User: The target is a GIY-YIG domain-containing protein: MGGWVYIMTNKRDGVLYVGVTADIAARVTQHRSGEGAAFCRRYGLKRLVYAEPHDDIRDAIAREKAMKAWKREWKVELIEKANAEWSDLYGTLV

The starting nanobody, numbered sequentially like the target, is: QWQLVESGGGLVQAGGSLRLSCTASGFTSSSYDMAWYRQTAGNEREWVAFISILGLRVYAKSVKGRFTISRDNAKNTVYLQMNSLKPEDTAVYYCATIGVEAESGEALLYWGQGTPVTVSS

The predicted pose of the binder on its target:
């Protein structure tokens, strides 16, 4: 069973939330509607700026835990290397 | 038992170069994100360079363009190539595994003992 590690934000260079899910379209829809993580609701994190697939959800969970420990600068560089404009990737899921 | 051993430090003139090594034992270092930090007397350790398990490399602004982090997985070793060294780079350099302790959520799992670098003007 596969999984996704992803990053939500509110704006370019904004507040970052790292998450993991088996169903990224459904989970990001929850965050955007305010029905997801309390952190995302509190800071208005509705823009999906990074997503990476994993063939095994257990690998995605381990990766998400590691990335939550990253310094902000490391997460920002990851985002910018894959998505220099910080475009909302949600439209590519639906 | 997990161990990280830094080496390659020493005294070098400004403008010179050094290559630091960080060799892991008791675990496979390529399974972890790794970073180099440095510390001067009386200050907290500051991050210098980071390498992810997938090869993403990130540098502190003060060293970008001068330092390069890399891995040799066959030798279980992470390197820091330091070029165009300045007196401000004088510090004890440490390598670290990056991760989350299960109970505390802390960013670092383990540190090496450090290798001193002195850059004379």
């Amino acid at each position: 069973m596969g999984g996704w590690v992803y990053i939500m934000t509110n704006k370019r260079d904004g507040v970052l939330y790292v998450g993991v899910t088996a169903d990224i379209a459904a989970r990001v829809t929850q965050h955007r509607s305010g029905e997801g993580a309390a952190f995302c609701r509190r800071y208005g994190l509705k823009r999906l700026v990074y997503a990476e697939p994993h063939d095994d959800i257990r690998d995605a969970i381990a990766r998400e835990k590691a990335m939550k420990a990253w310094k902000r600068e490391w997460k920002v560089e990851l985002i910018e290397k894959a998505n220099a404009e910080w475009s909302d990737l949600y439209g590519t899921l639906v | 038992q997990w161990q990280l051993v830094e080496s390659g430090g020493g005294l070098v003139q400004a403008g010179g170069s050094l290559r630091l090594s960080c060799t892991a034992s008791g675990f496979t270092s390529s399974s972890y994100d790794m970073a180099w930090y440095r510390q001067t007397a009386g200050n907290e350790r500051e991050w210098v360079a980071f390498i992810s398990i997938l090869g993403l490399r990130v540098y502190a602004k003060s060293v970008k363009g001068r330092f390069t982090i890399s891995r040799d997985n066959a030798k279980n070793t992470v390197y820091l190539q330091m070029n165009s060294l300045k007196p401000e780079d004088t510090a004890v350099y440490y390598c670290a595994t990056i991760g989350v302790e299960a109970e505390s959520g802390e960013a670092l799992l383990y540190w090496g003992q450090g290798t001193p670098v002195t850059v004379s003007s």

Model: All structures and binding outcomes here are computed, not measured.

User: How does F50R+G99Y fare against the start, our reference?

Model: The binder's F50, in CDR2, rests against target W70 and W74, while G99 in CDR3 grazes target A69. The mutant ranks far worse and has no reliable bound structure. Arginine probably suits the two tryptophans poorly, though the tyrosine may contribute.

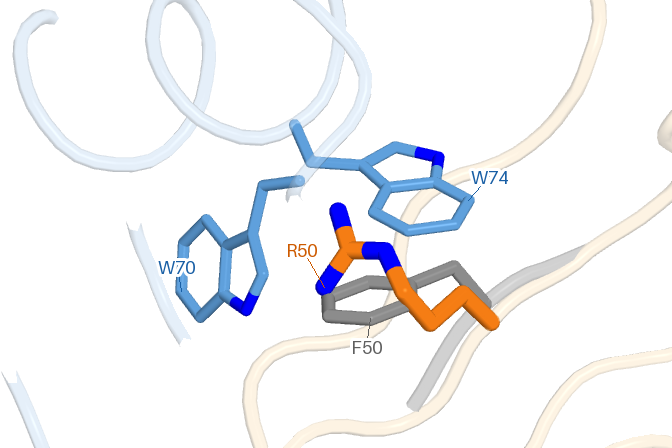
F50R is overlaid on the reference pose near target W70 and W74, with the old side chain gray, the new one orange and target residues blue. Only one of the repeated predictions is pictured each time, with dashes for its possible hydrogen bonds; the text follows the consensus of the predictions, so the two can differ.

User: What about F50M+L56M?

Model: Alongside F50, this changes CDR2's L56, which contacts target W70, E77, L78 and K81. The mutant is predicted to bind much worse, and its placement is uncertain. Both positions stay hydrophobic, suggesting that shape matters too.

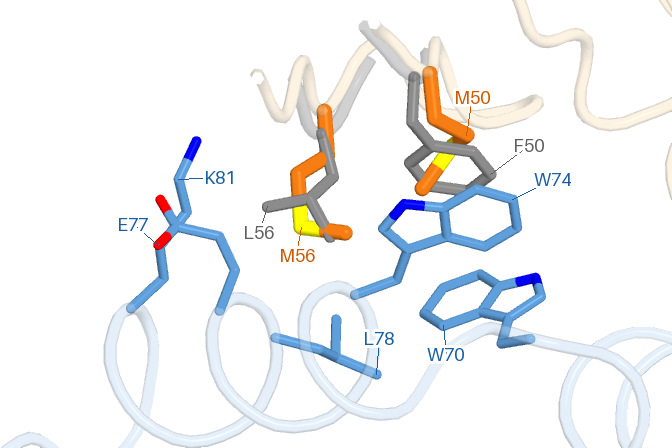
F50M+L56M is shown with target W70, W74, E77, L78 and K81.

User: And F50V+R57L?

Model: F50 again gives up its ring, and CDR2's R57, which only brushes target E77, becomes leucine. A far weaker binder is expected, with no dependable contacts to inspect. Valine may be too short to cover the target tryptophans.

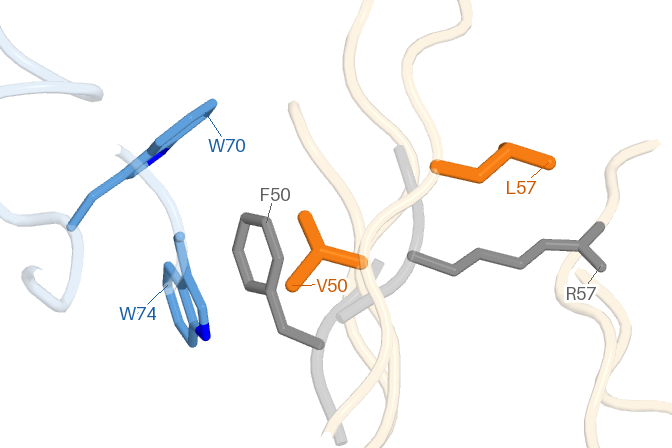
F50V+R57L appears beside target W70 and W74.

User: What does F50W+V58G do?

Model: The binder's F50 and V58 share target W74, and V58, also in CDR2, meets target E77. This pair ranks far worse, leaving the pose unresolved. Tryptophan could crowd the site, while glycine removes a hydrophobic side chain and may loosen the backbone.

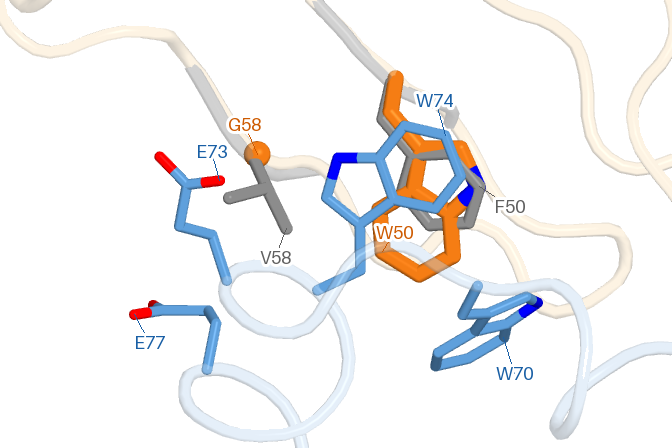
F50W+V58G is laid onto the reference pose near target W70, E73, W74 and E77.

User: How about V58K+I98F?

Model: Both V58 and CDR3's I98 lean on target W74. Predicted binding is much worse, and no clear arrangement emerges. A charge or a bulkier ring beside that tryptophan could spoil the fit.

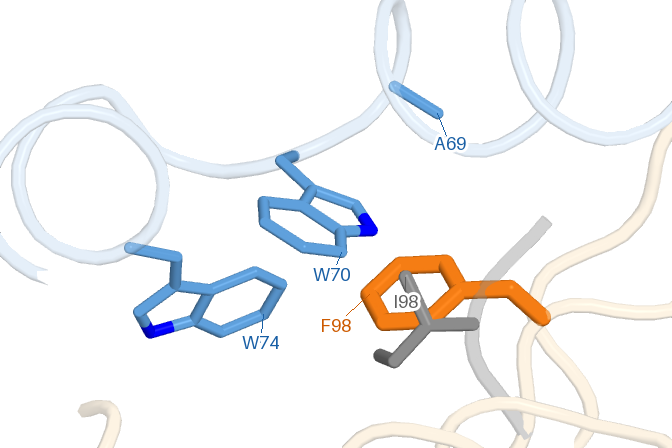
I98F is overlaid on the reference pose with target A69, W70 and W74.

User: And F50I+R57L?

Model: Isoleucine replaces the ring touching target W70 and W74, and leucine again replaces the arginine near target E77. The mutant ranks far worse and cannot be placed reliably. A branched side chain may be a poor stand-in for a flat aromatic face.

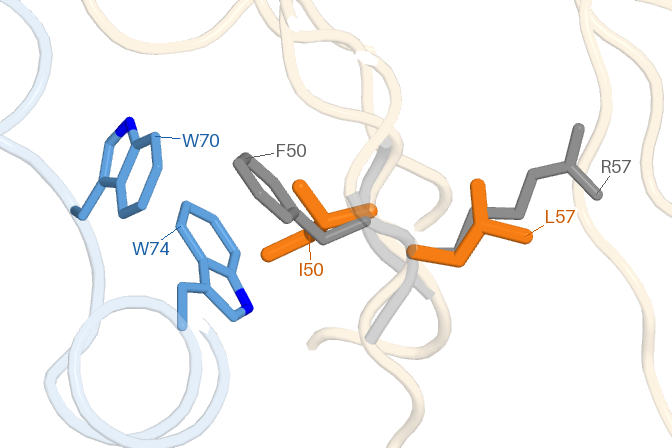
F50I+R57L is superimposed on the reference pose beside target W70 and W74.

User: What happens with L56V+V100I?

Model: L56 lies among target W70, E77, L78 and K81, whereas CDR3's V100 just reaches target K65. This is expected to be a much weaker binder. Its contacts are uncertain, but shortening the well-surrounded leucine seems the likelier cause.

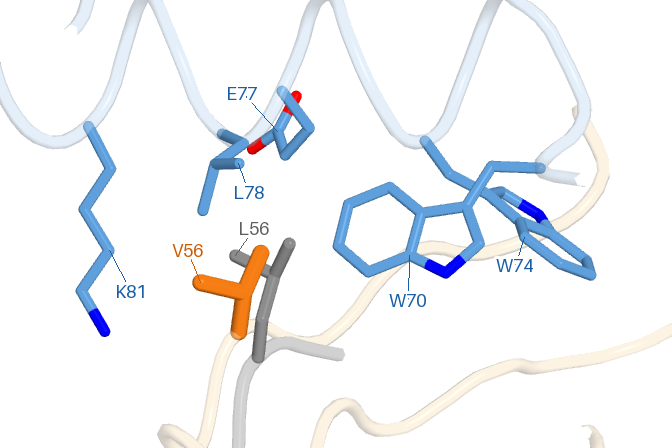
L56V is shown among target W70, W74, E77, L78 and K81.

User: What about G99E+V100D?

Model: These CDR3 residues lightly touch target A69 and K65, respectively. The mutant ranks far worse, without a trustworthy pose. Despite the nearby lysine, stripping water from two acidic groups may cost more than any charge pairing returns.

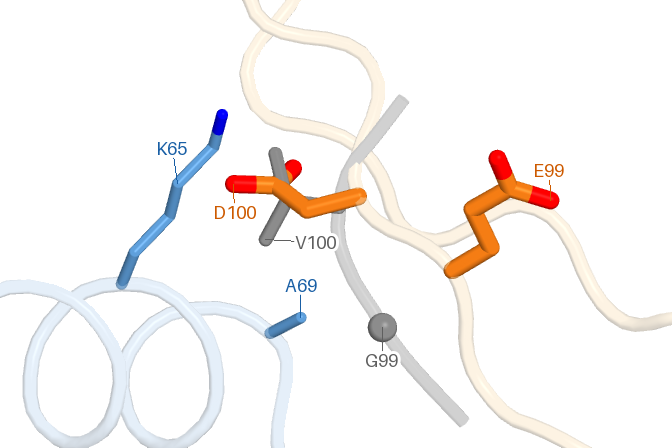
G99E+V100D appears with target K65 and A69.

User: And D33S+R57Y?

Model: D33 in CDR1 forms a salt bridge with target R63 and both hydrogen-bonds to and rests against target W70. The binder's R57 skims target E77. The mutant is predicted to bind far worse, with no settled placement. Serine cannot keep the salt bridge, a plausible reason.

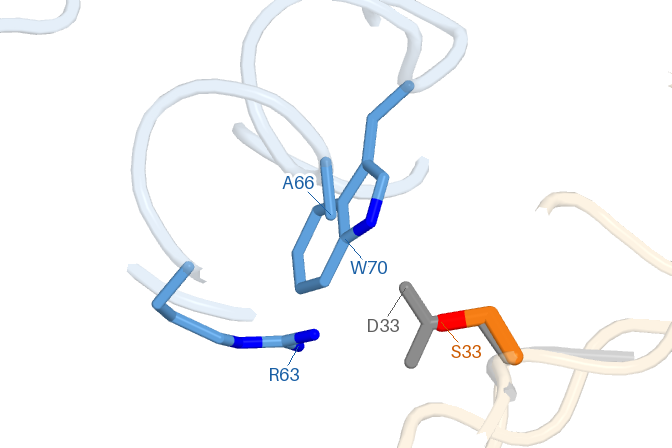
D33S is overlaid on the reference pose near target R63, A66 and W70.

User: How does D33R+F50K do?

Model: It replaces both the acid paired with target R63 and the ring against target W70 and W74. A much weaker binder is expected, and its geometry is unclear. Arginine could repel target R63, while lysine brings charge to an aromatic patch.

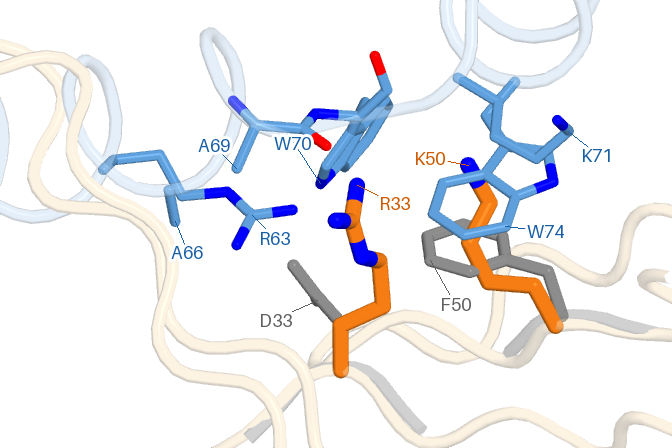
D33R+F50K is laid onto the reference pose with target R63, W70, W74 and neighbours.

User: What of S52V+A107G?

Model: CDR2's S52 sits against target W70, and CDR3's A107 grazes target A69. The mutant ranks far worse and yields no convincing complex. Valine might crowd the tryptophan, or glycine might alter the loop.

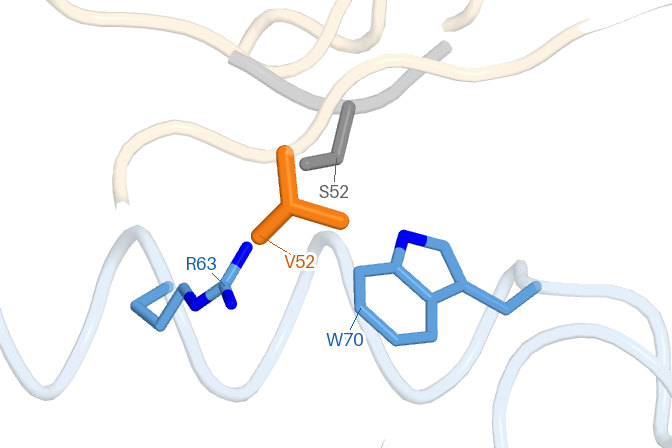
S52V is shown beside target R63 and W70.

User: And R57Y+V100A?

Model: Both original residues make only glancing contact, with target E77 and K65 respectively. The mutant ranks about the same, so the reference stays. Y57 still brushes target E77, while A100 settles against target K65. Since tyrosine is tolerated here, D33S probably explains the D33S+R57Y result.

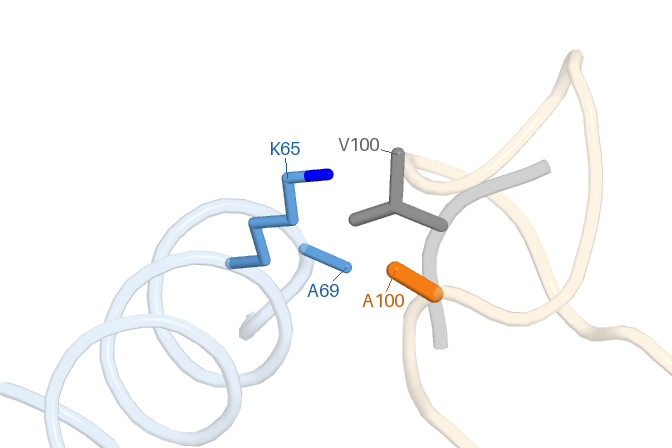
V100A appears near target K65 and A69.

User: What does R57E+L108V do?

Model: R57 skims target E77, and CDR3's L108 has no lasting target contact. This mutant ranks better and becomes the reference. E57 remains at the fringe of target E77, and V108 makes no steady contact, so the contacts do not explain the gain.

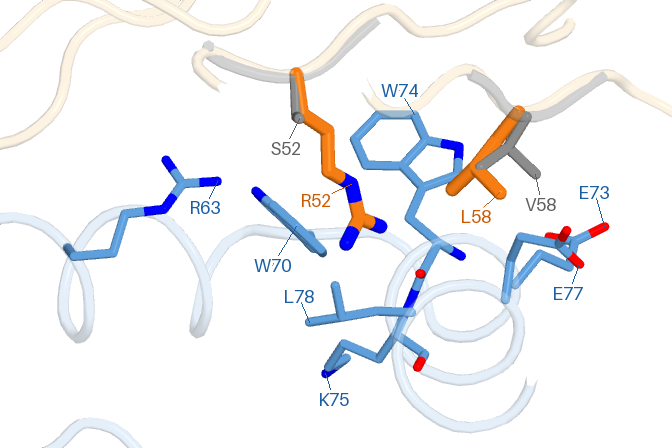
R57E is shown with no target residue close enough to draw.

User: Before building on that, how does S52R+V58L compare with the start?

Model: S52 touches target W70, and V58 meets target W74 and E77. Predicted binding is far worse, with no reliable pose, so neither substitution is kept. Both replacements are larger, suggesting limited room beside the tryptophans.

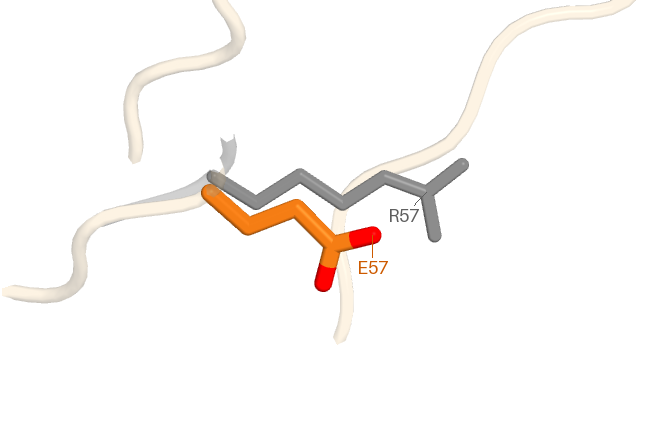
S52R+V58L is overlaid on the starting pose near target R63, W70, W74 and E77.

User: What about V100I+E101D on top of R57E+L108V?

Model: In this reference, V100 rests against target K65, while its CDR3 neighbour E101 has no steady partner. The mutant is expected to be a stronger binder, and both substitutions carry forward. I100 keeps the contact with target K65, and D101 remains unengaged. The binder's A35 regains its starting contact with target W74, while I98 shifts from target W74 to A66 and A69. CDR3 may sit more snugly, though neither substitution can be credited alone.

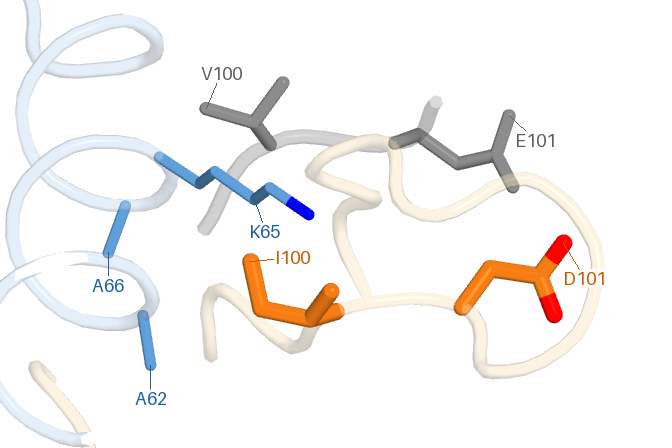
V100I+E101D is shown near target A62, K65 and A66, with the old binder laid onto the new pose.

User: And G99I+A107G?

Model: G99 now lacks a steady target contact, and A107 brushes target K65 and A69. The mutant is predicted to bind better and becomes the reference. I99 finds no lasting partner, G107 keeps the light contacts, and the binder's G105 loses a backbone hydrogen bond to target K65. These contacts leave the gain unexplained. Glycine's acceptability here does point to S52V as the problem in S52V+A107G.

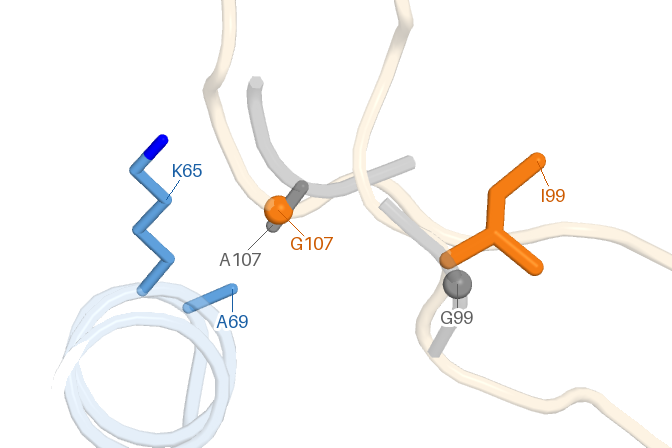
G99I+A107G appears with target K65 and A69.

User: How does F50L+G107Y fare?

Model: F50 still lies against target W70 and W74, and G107 grazes target K65 and A69. The mutant ranks far worse, with its placement in doubt. Losing the aromatic face probably hurts, and tyrosine might also crowd the target helix.

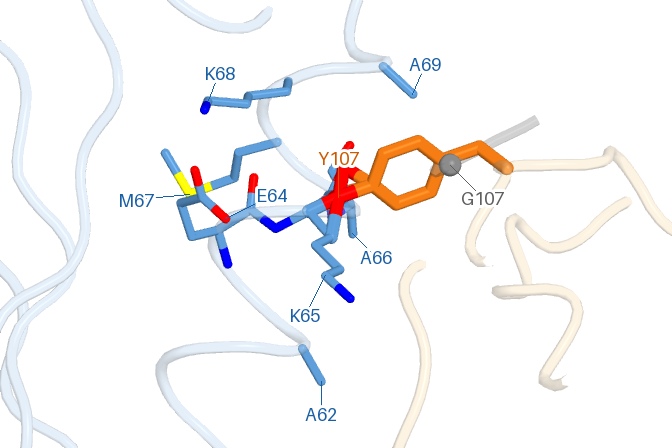
G107Y is shown beside target K65, A69 and surrounding residues.

User: What about E57K+S104T?

Model: E57 just reaches target E77, and CDR3's S104 has no persistent contact. Predicted binding is essentially unchanged, so the reference stays. K57 is similarly peripheral and T104 remains unengaged, suggesting that charge at binder position 57 matters little.

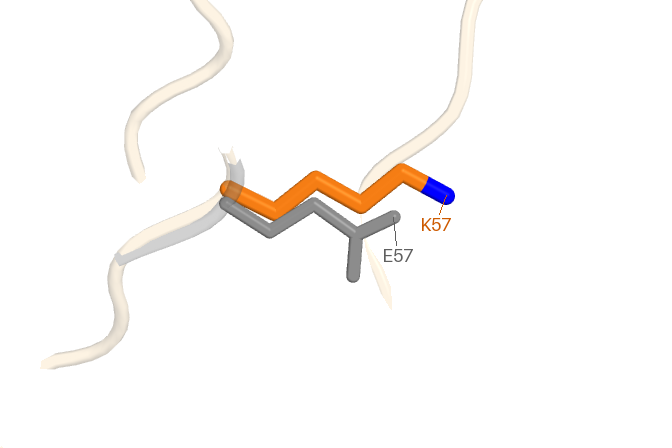
E57K is shown with no target residue near enough to draw.

User: Which design ranks best overall?

Model: The one carrying R57E+G99I+V100I+E101D+A107G+L108V, which ranks far better than the start and has a confidently predicted interface: QWQLVESGGGLVQAGGSLRLSCTASGFTSSSYDMAWYRQTAGNEREWVAFISILGLEVYAKSVKGRFTISRDNAKNTVYLQMNSLKPEDTAVYYCATIIIDAESGEGVLYWGQGTPVTVSS

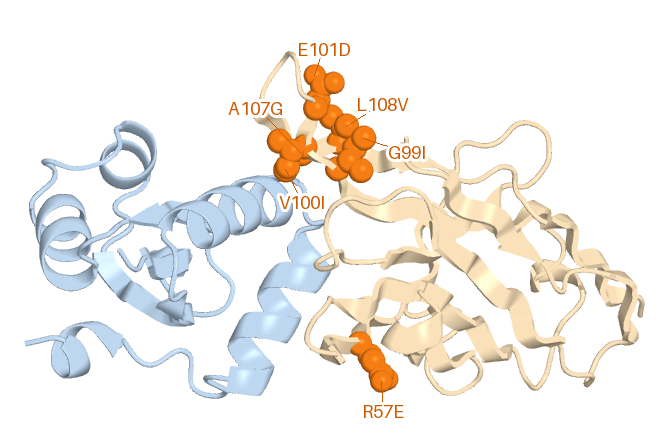
The whole final complex shows the target in pale blue, the binder in pale orange and side chains differing from the start as orange spheres.

User: What does this target want from a binder?

Model: The predictions favor a close fit around target W70 and W74. The binder supplies aromatic F50 and framework W47, small A35 and S52, and aliphatic L56 and V58, while its acidic D33 pairs with target R63. In CDR3, hydrophobic I98 meets target A66 and A69, and I100 lies against target K65.

Binder position 57 tolerates varied side chains, and the predicted gains all involve CDR3. Because substitutions come in pairs, individual effects remain inferences. Still, the predictions favor keeping phenylalanine at 50, the acid at 33 and leucine at 56, and avoiding extra bulk at 52, resizing or charging 58, or making both 99 and 100 acidic.